User: Here are a transcriptional regulator from Novosphingobium album, possibly just one domain of it, and a 94-residue minibinder.

Target: MDHVELQLAMKAFRRAVAWCGSGAAFARRFGMKQQTVSYRLKNDIPLQSAEEVLSVEFATGISRHELRPDIYPIETPPSSGTPPGDASAAANPRTAAAG

Starting design: SEDDLDEEELRRAARRFLEELERYARENPDEPEVARLLRELKKDPELARLAYRFARFIKKGDAEGARKVYRKLRRRMPDEAIRLIASLFPPVLP

Computed backbone of the complex, before any changes:
């Protein structure tokens, strides 16, 4: 994870903690030890597992793409790398290449 | 399908899941919303199976599966209940 991604992940993690009200509340809500949460916040360690990230995303609304942008990069919509000037490629650009 | 368990296995797994939730509710009487959610899931076995599937997809790290079940849950229960499922239920699964 590069420095920019880490700073984004930590910003999102701190927002999730603030949403809960405190590190202790976050730890209780998500089944973590308070000491672990405090250690991660102090040492810039973001959420570490897919379970943690998805639980927090669904509970708080803070996107997995923010919580771990290195694991869940923002997906470009599958509209396609639209082929130049070919309307038949609207369904799937790779399939339109036909081999 | 989104779920690799057959219907009987899913029903049995959802029942065991509700038993773990009951234990949590007894240990945390200051969270009455958990007991309320448990009562709703007991009344509606299909909803209980959806809640179990949702928690299971989160546990597995399967974002697409979780999102599909989330859309179904949204039609059946308020967001507050779904958020509670997302936060409390995956840790009680094996």
């Amino acid at each position: 994870m590069d420095h920019v991604e880490l700073q984004l992940a930590m910003k999102a993690f701190r927002r999730a903690v603030a949403w809960c009200g405190s590190g202790a509340a976050f730890a209780r809500r998500f089944g973590m030890k308070q000491q672990t949460v405090s250690y991660r916040l102090k040492n810039d360690i973001p959420l570490q597992s897919a379970e943690e990230v998805l639980s927090v995303e669904f509970a708080t609304g803070i996107s997995r793409h923010e919580l771990r942008p290195d694991i869940y990069p923002i997906e470009t919509p599958p509209s396609s790398g639209t082929p130049p000037g070919d309307a038949s490629a609207a369904a799937n650009p790779r399939t339109a290449a036909a081999g | 399908s989104e779920d690799d368990l057959d219907e009987e296995e899913l029903r049995r797994a959802a029942r065991r899941f509700l038993e773990e939730l009951e234990r949590y509710a007894r240990e945390n009487p200051d969270e009455p919303e958990v007991a309320r959610l448990l009562r709703e899931l007991k009344k509606d076995p299909e909803l209980a199976r959806l809640a179990y599937r949702f928690a299971r997809f989160i546990k597995k790290g399967d974002a697409e599966g979780a999102r599909k079940v989330y859309r179904k849950l949204r039609r059946r229960m308020p967001d507050e209940a779904i958020r509670l499922i997302a936060s409390l239920f995956p840790p009680v699964l094996p």

How does the binder sit?

Reply: Every structure and outcome here is a computational estimate, not a measurement. The binder's third, fourth and fifth helices lie against a mostly helical site. Its Phe54, Ile58, Ala66, Tyr70 and Ala86 surround the target's Phe58, and its Lys59 forms a salt bridge with the target's Glu51. Further along, binder Ser87 rests on the target's Arg29 and Phe30.

User: Each trial edits the working design, the best so far. Does R83Y+A86R leave binding intact?

Reply: No, it is predicted to impair binding. In helix 5, binder Arg83 lies against target Ala59, while Ala86 touches Phe58 and hydrogen-bonds through its backbone to Ser55. The variant has no reliable placement. Arginine may be too long for that close approach, though tyrosine could also contribute.

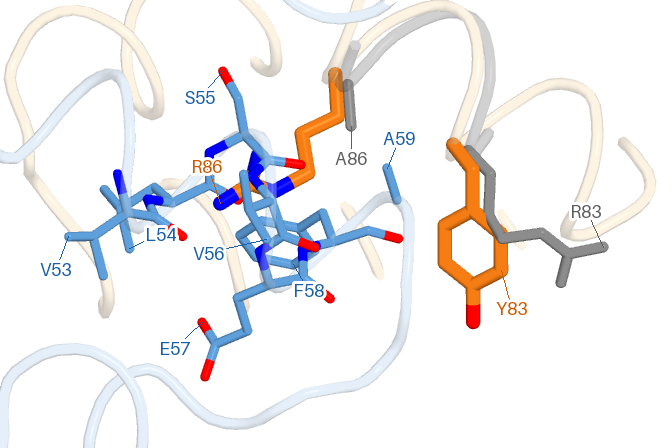
R83Y+A86R overlaid on the earlier pose near target Ser55, Phe58 and Ala59, with old side chains gray, new ones orange and target residues blue. The close-ups each come from a single predicted structure, whose polar contacts are dashed; only those that persist from model to model count as bonds in the text.

User: Say what F54I+F57W does to the interaction.

Reply: It loosens the predicted interaction. Both sites are in helix 3, where binder Phe54 meets target Phe58 and Phe57 only grazes Leu54. How the variant docks is uncertain. Isoleucine gives up an aromatic ring and tryptophan adds bulk, and either might spoil the fit.

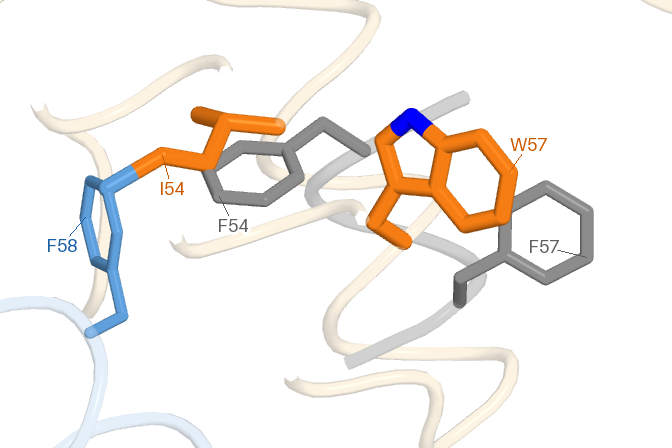
F54I+F57W beside target Phe58.

User: True or false: with A66V+A86H, the binder no longer binds as well as the working design.

Reply: True, it is expected to bind less well. These alanines, in helices 4 and 5, both touch target Phe58. With both enlarged, no dependable pose emerges, which suggests little spare room around that ring.

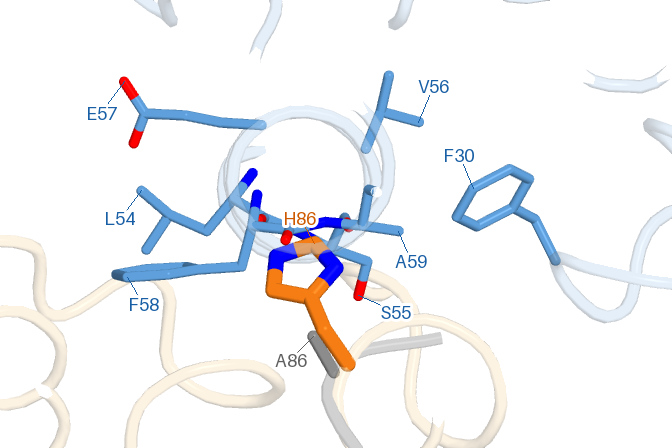
A86H superimposed on the earlier pose near target Ser55 and Phe58.

User: Identify the impact of Y70K+L88M on binding strength.

Reply: Predicted strength decreases. Binder Tyr70, in helix 4, helps cover target Phe58, whereas Leu88 in helix 5 just brushes Arg29. The new arrangement is unresolved. Putting a charged lysine beside a hydrophobic ring seems the likelier problem, but neither edit is tested alone.

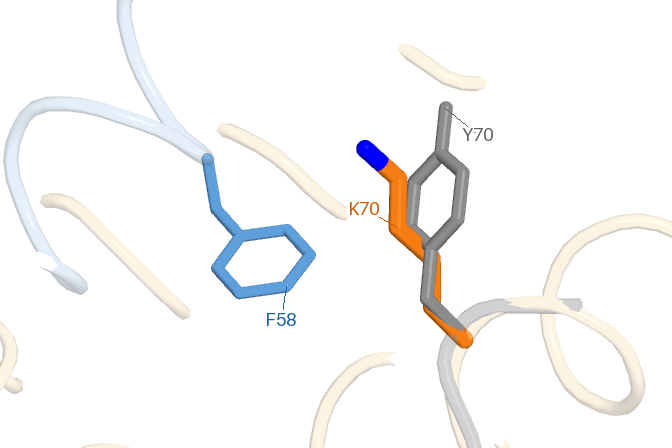
Y70K placed on the earlier pose beside target Phe58.

User: Report the expected outcome of K59R+Y70L.

Reply: Binding is likely impaired, and the variant finds no convincing position. Arginine keeps the charge that binder Lys59 offers target Glu51, but changes its geometry. Leucine keeps position 70 hydrophobic, but loses the ring that meets Phe58. Either difference could matter.

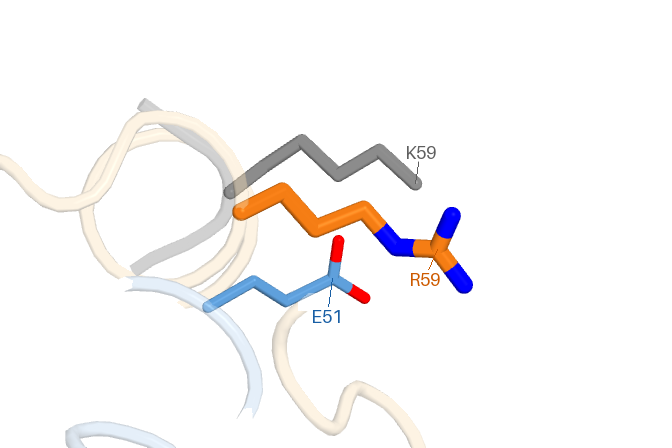
K59R overlaid on the earlier pose beside target Glu51.

User: Would E64R+K68R tighten or loosen the grip?

Reply: Tighten it greatly, by prediction, so this becomes the working design. Both sites are in helix 4. The binder's Glu64 scarcely reaches the target's Arg64, and Lys68 has no lasting contact. Neither new arginine holds on to the target, so the contacts do not explain the gain.

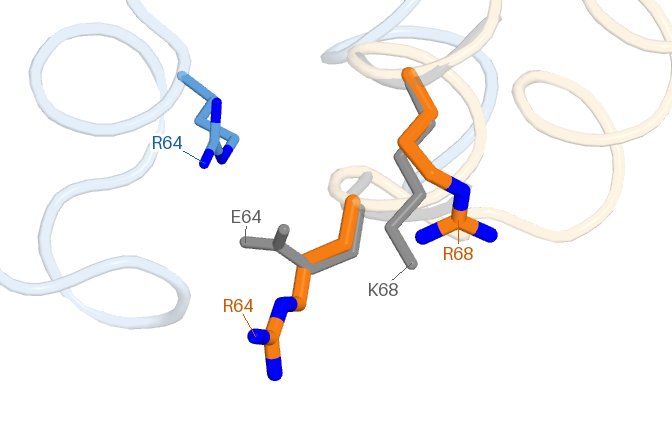
E64R+K68R with the target's Arg64.

User: Does F54L+D62E leave binding intact?

Reply: No, predicted binding is severely impaired, with no trustworthy pose. Binder Phe54 again loses the ring that meets target Phe58, while loop residue Asp62, which only skims Leu54, grows longer. Both aliphatic replacements of Phe54 accompany losses, hinting that its ring matters.

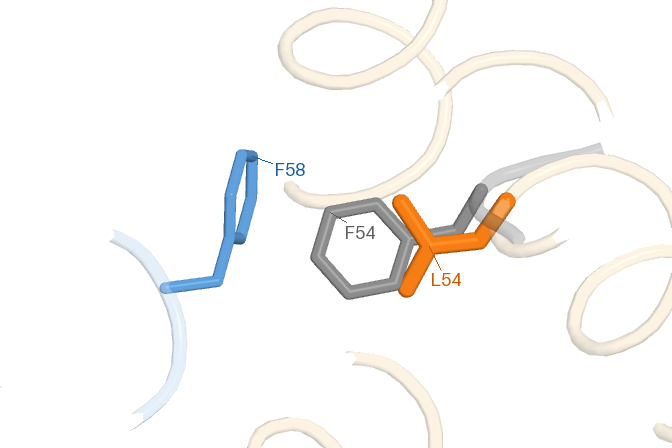
F54L next to target Phe58.

User: Say what S87Q+L88F does to the interaction.

Reply: It loosens the modelled interaction sharply. In the working design, binder Ser87 nestles against target Arg29 and Phe30, and Leu88 now leans on Arg29. The variant cannot be placed reliably. Two larger side chains may hold helix 5 off the surface.

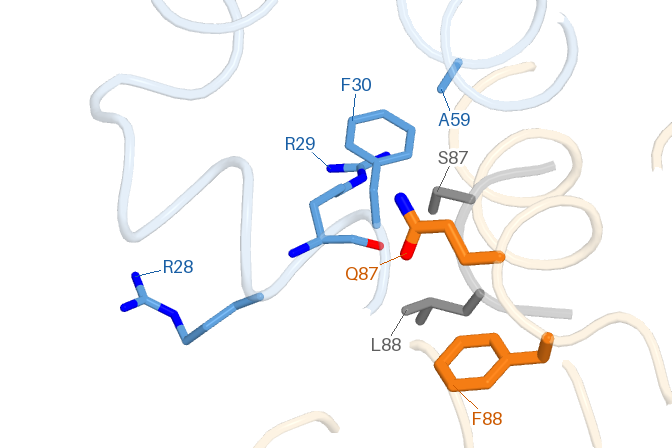
S87Q+L88F superimposed on the earlier pose near target Arg29 and Phe30.

User: True or false: with F54Y+I58E, the binder no longer binds as well as the working design.

Reply: True, it is predicted to bind far less well, and its docking is uncertain. Binder Ile58, in helix 3, touches target Glu51, Leu54, Ser55 and Phe58. Glutamate would bring a negative charge against hydrophobic residues and near Glu51, a plausible cause. Tyrosine keeps the ring at binder position 54, but its added hydroxyl cannot be judged separately.

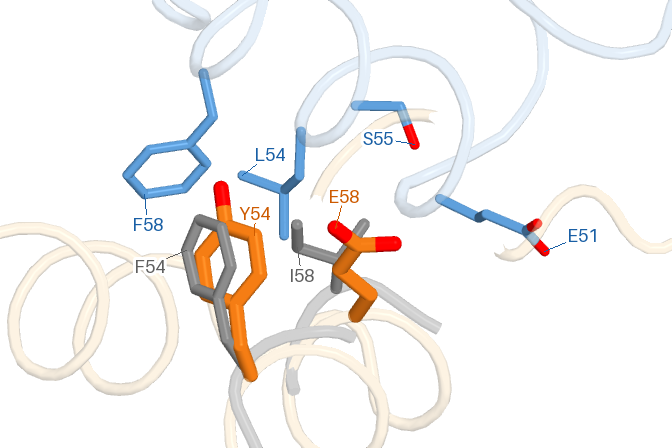
F54Y+I58E laid over the earlier pose with target Glu51, Leu54, Ser55 and Phe58.

User: Identify the impact of E80D+P90V on binding strength.

Reply: Computed strength increases substantially, and both edits are carried forward. In helix 5, binder position 80 makes no steady contact as either acid, and Val90 rests on target Glu51 just as Pro90 does. Replacing proline frees a backbone NH and might let the helix settle better, but the contacts show no clear cause.

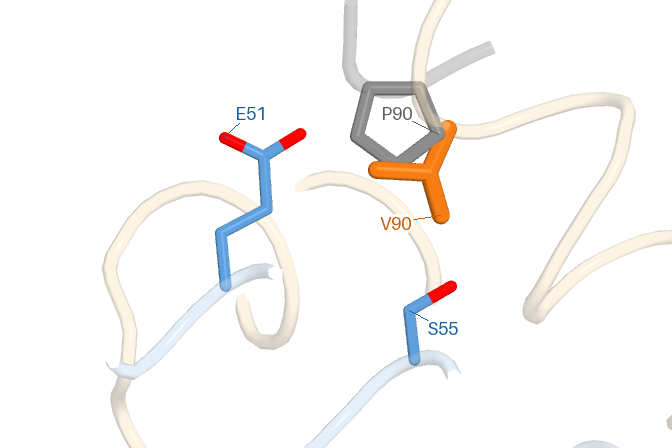
P90V near target Glu51 and Ser55.

User: Report the expected outcome of L47A+G65R.

Reply: Binding is likely much impaired. Neither binder position 47, in helix 3, nor 65, in helix 4, keeps a target contact before or after, yet the pose shifts. Shrinking leucine might disturb the binder's own packing, though the interface contacts cannot show that.

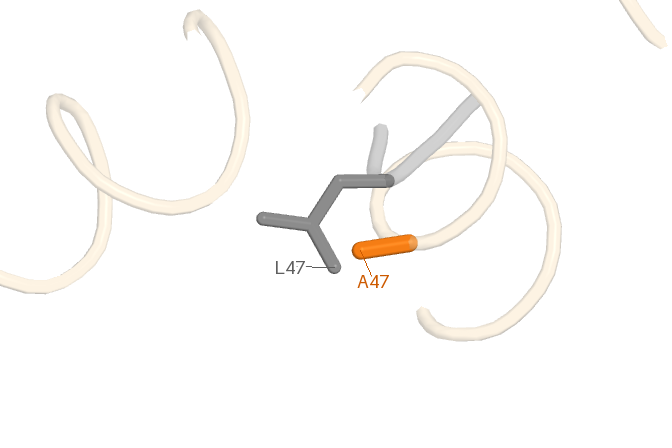
L47A, with no target residue close enough to draw.

User: Would D30E+S87A tighten or loosen the grip?

Reply: Loosen it considerably, the prediction says, leaving no clear pose. Binder Asp30 sits in a loop without a steady target partner. Ser87 by now hydrogen-bonds to target Arg29, besides touching it and Phe30. Alanine lacks serine's hydroxyl, so smallness alone may not suffice here.

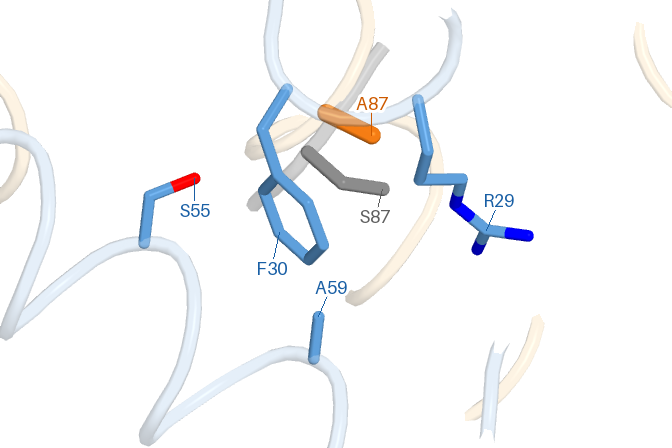
S87A overlaid on the earlier pose near target Arg29 and Phe30.

User: Does A86L+S87H leave binding intact?

Reply: No, expected binding drops steeply, and no credible placement is found. Binder Ala86 lies close to target Ser55 and Phe58, and Ser87 to Arg29 and Phe30, each making a hydrogen bond. Bulkier side chains probably crowd this stretch, consistent with the earlier enlargements there.

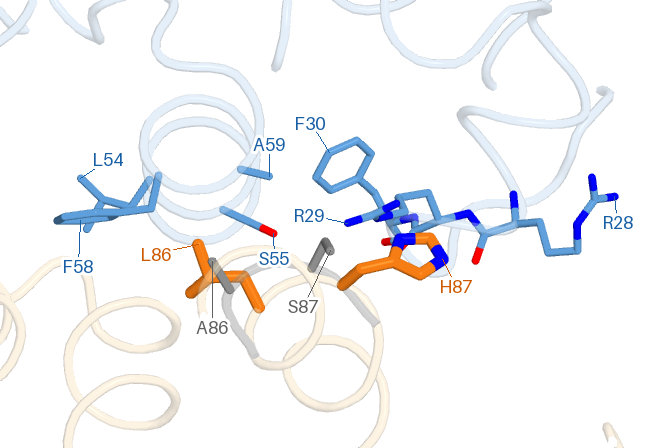
A86L+S87H placed on the earlier pose near target Arg29, Phe30, Ser55 and Phe58.

User: Say what G65R+L88V does to the interaction.

Reply: It tightens the predicted interaction, giving a new working design. Binder Arg65 makes no steady target contact. Where Leu88 leans on target Arg29, Val88 forms a backbone-to-backbone hydrogen bond with it. Elsewhere, binder Asn28 gains a hydrogen bond and Asp30 a salt bridge to target Arg28, and Ala86 reaches Ala59.

The shorter valine may let the backbones approach, though the credit belongs to the pair. Since G65R appears here too, its earlier loss probably reflects L47A or that combination.

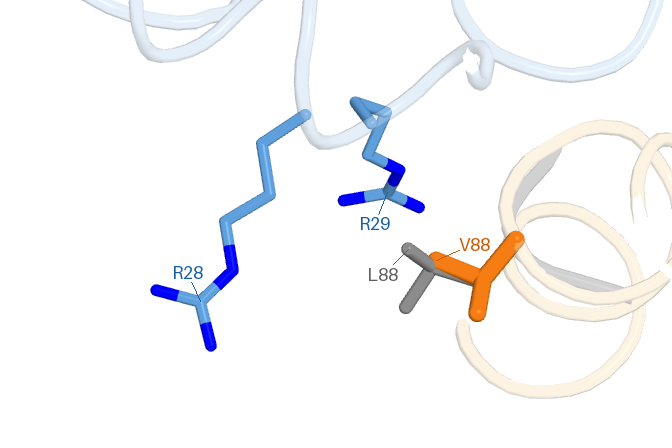
L88V beside target Arg28 and Arg29.

User: True or false: with D30L+S87H, the binder no longer binds as well as the working design.

Reply: True, it is modelled as binding much less well. Leucine cannot keep binder Asp30's salt bridge to target Arg28, and makes no lasting contact. The binder takes a different pose, with His87 touching and hydrogen-bonding to target Arg14 instead of serine's partners, Arg29 and Phe30. That new bond apparently fails to repay what is lost.

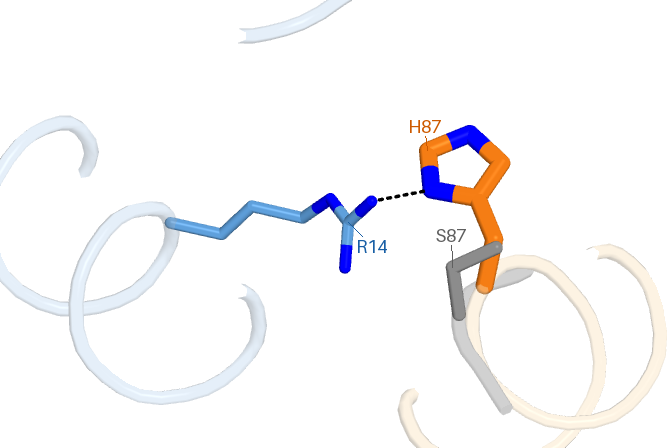
S87H near target Arg14, with the old binder laid onto the new pose.

User: Identify the impact of I58V+V90L on binding strength.

Reply: Predicted strength decreases markedly, and the pose becomes uncertain. Valine trims a carbon from binder Ile58, which spans target Leu54, Ser55 and Phe58. Leucine adds one to Val90, against Glu51. Both edits are conservative, so a close fit may matter at one site or both.

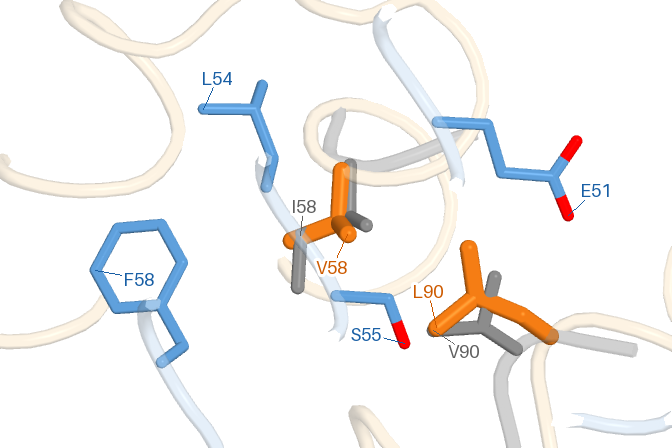
I58V+V90L superimposed on the earlier pose with target Glu51, Leu54, Ser55 and Phe58.

User: Report the expected outcome of A66F+R83D.

Reply: Binding is likely far weaker, with no dependable docking. Phenylalanine may overfill the space binder Ala66 occupies beside target Phe58. Aspartate shortens the side chain with which Arg83 reaches Ala59 and reverses its charge. Either could be responsible.

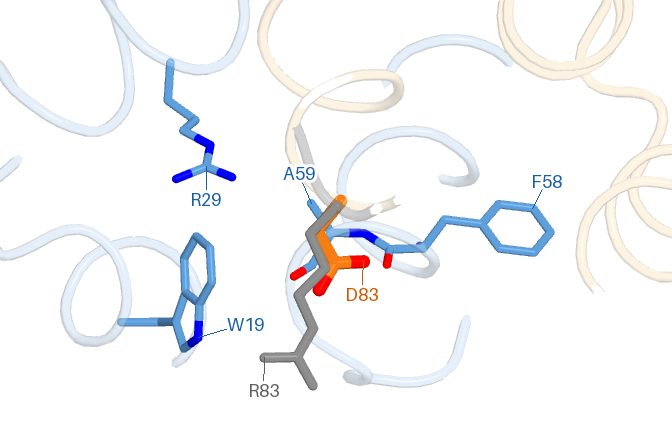
R83D overlaid on the earlier pose near target Trp19, Arg29, Phe58 and Ala59.

User: Which design comes out best overall?

Reply: The one carrying E64R+K68R, E80D+P90V and G65R+L88V. Its predicted binding is far better than the starting design's, and its interface is modelled with confidence.

Final design: SEDDLDEEELRRAARRFLEELERYARENPDEPEVARLLRELKKDPELARLAYRFARFIKKGDARRARRVYRKLRRRMPDDAIRLIASVFVPVLP

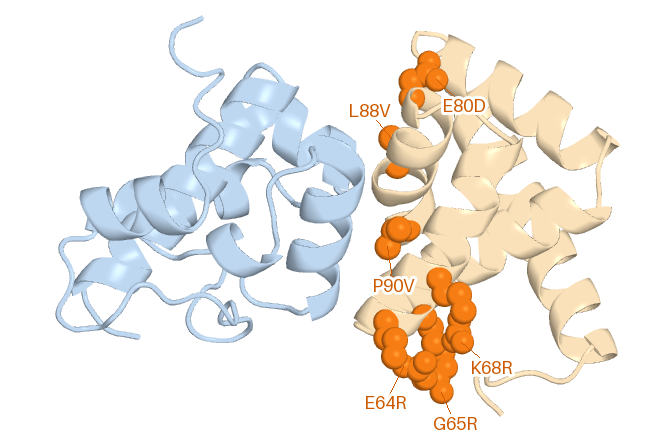
The final complex, with the target pale blue, the binder pale orange and side chains that differ from the start as orange spheres.

User: What does this target want from a binder?

Reply: The predictions favor a close-fitting enclosure for the target's Phe58: aromatic binder Phe54 and Tyr70, hydrophobic Ile58, and small Ala66 and Ala86. Around it, binder Lys59 pairs with target Glu51, Val90 rests on that same glutamate, and Arg83 reaches Ala59.

On the other flank, they favor small, polar Ser87 and compact Val88, both hydrogen-bonding to target Arg29, with Pro91 against Phe30 and Gly31. Target Arg28 is met by a polar, acidic binder loop, through Asn28's hydrogen bond and salt bridges from Asp30 and Glu31. Binder Arg67 remains near the target's like-charged Arg64, a possible liability that no trial addresses.

The predictions argue against bulk at binder positions 66, 86 and 87, charge at 58 or 70, and losing the rings at 54 and 70 or serine's hydroxyl at 87. Positions without target contacts also deserve attention, since edits there accompany large predicted changes in both directions. Every edit comes in a pair, so these single-position preferences remain inferences.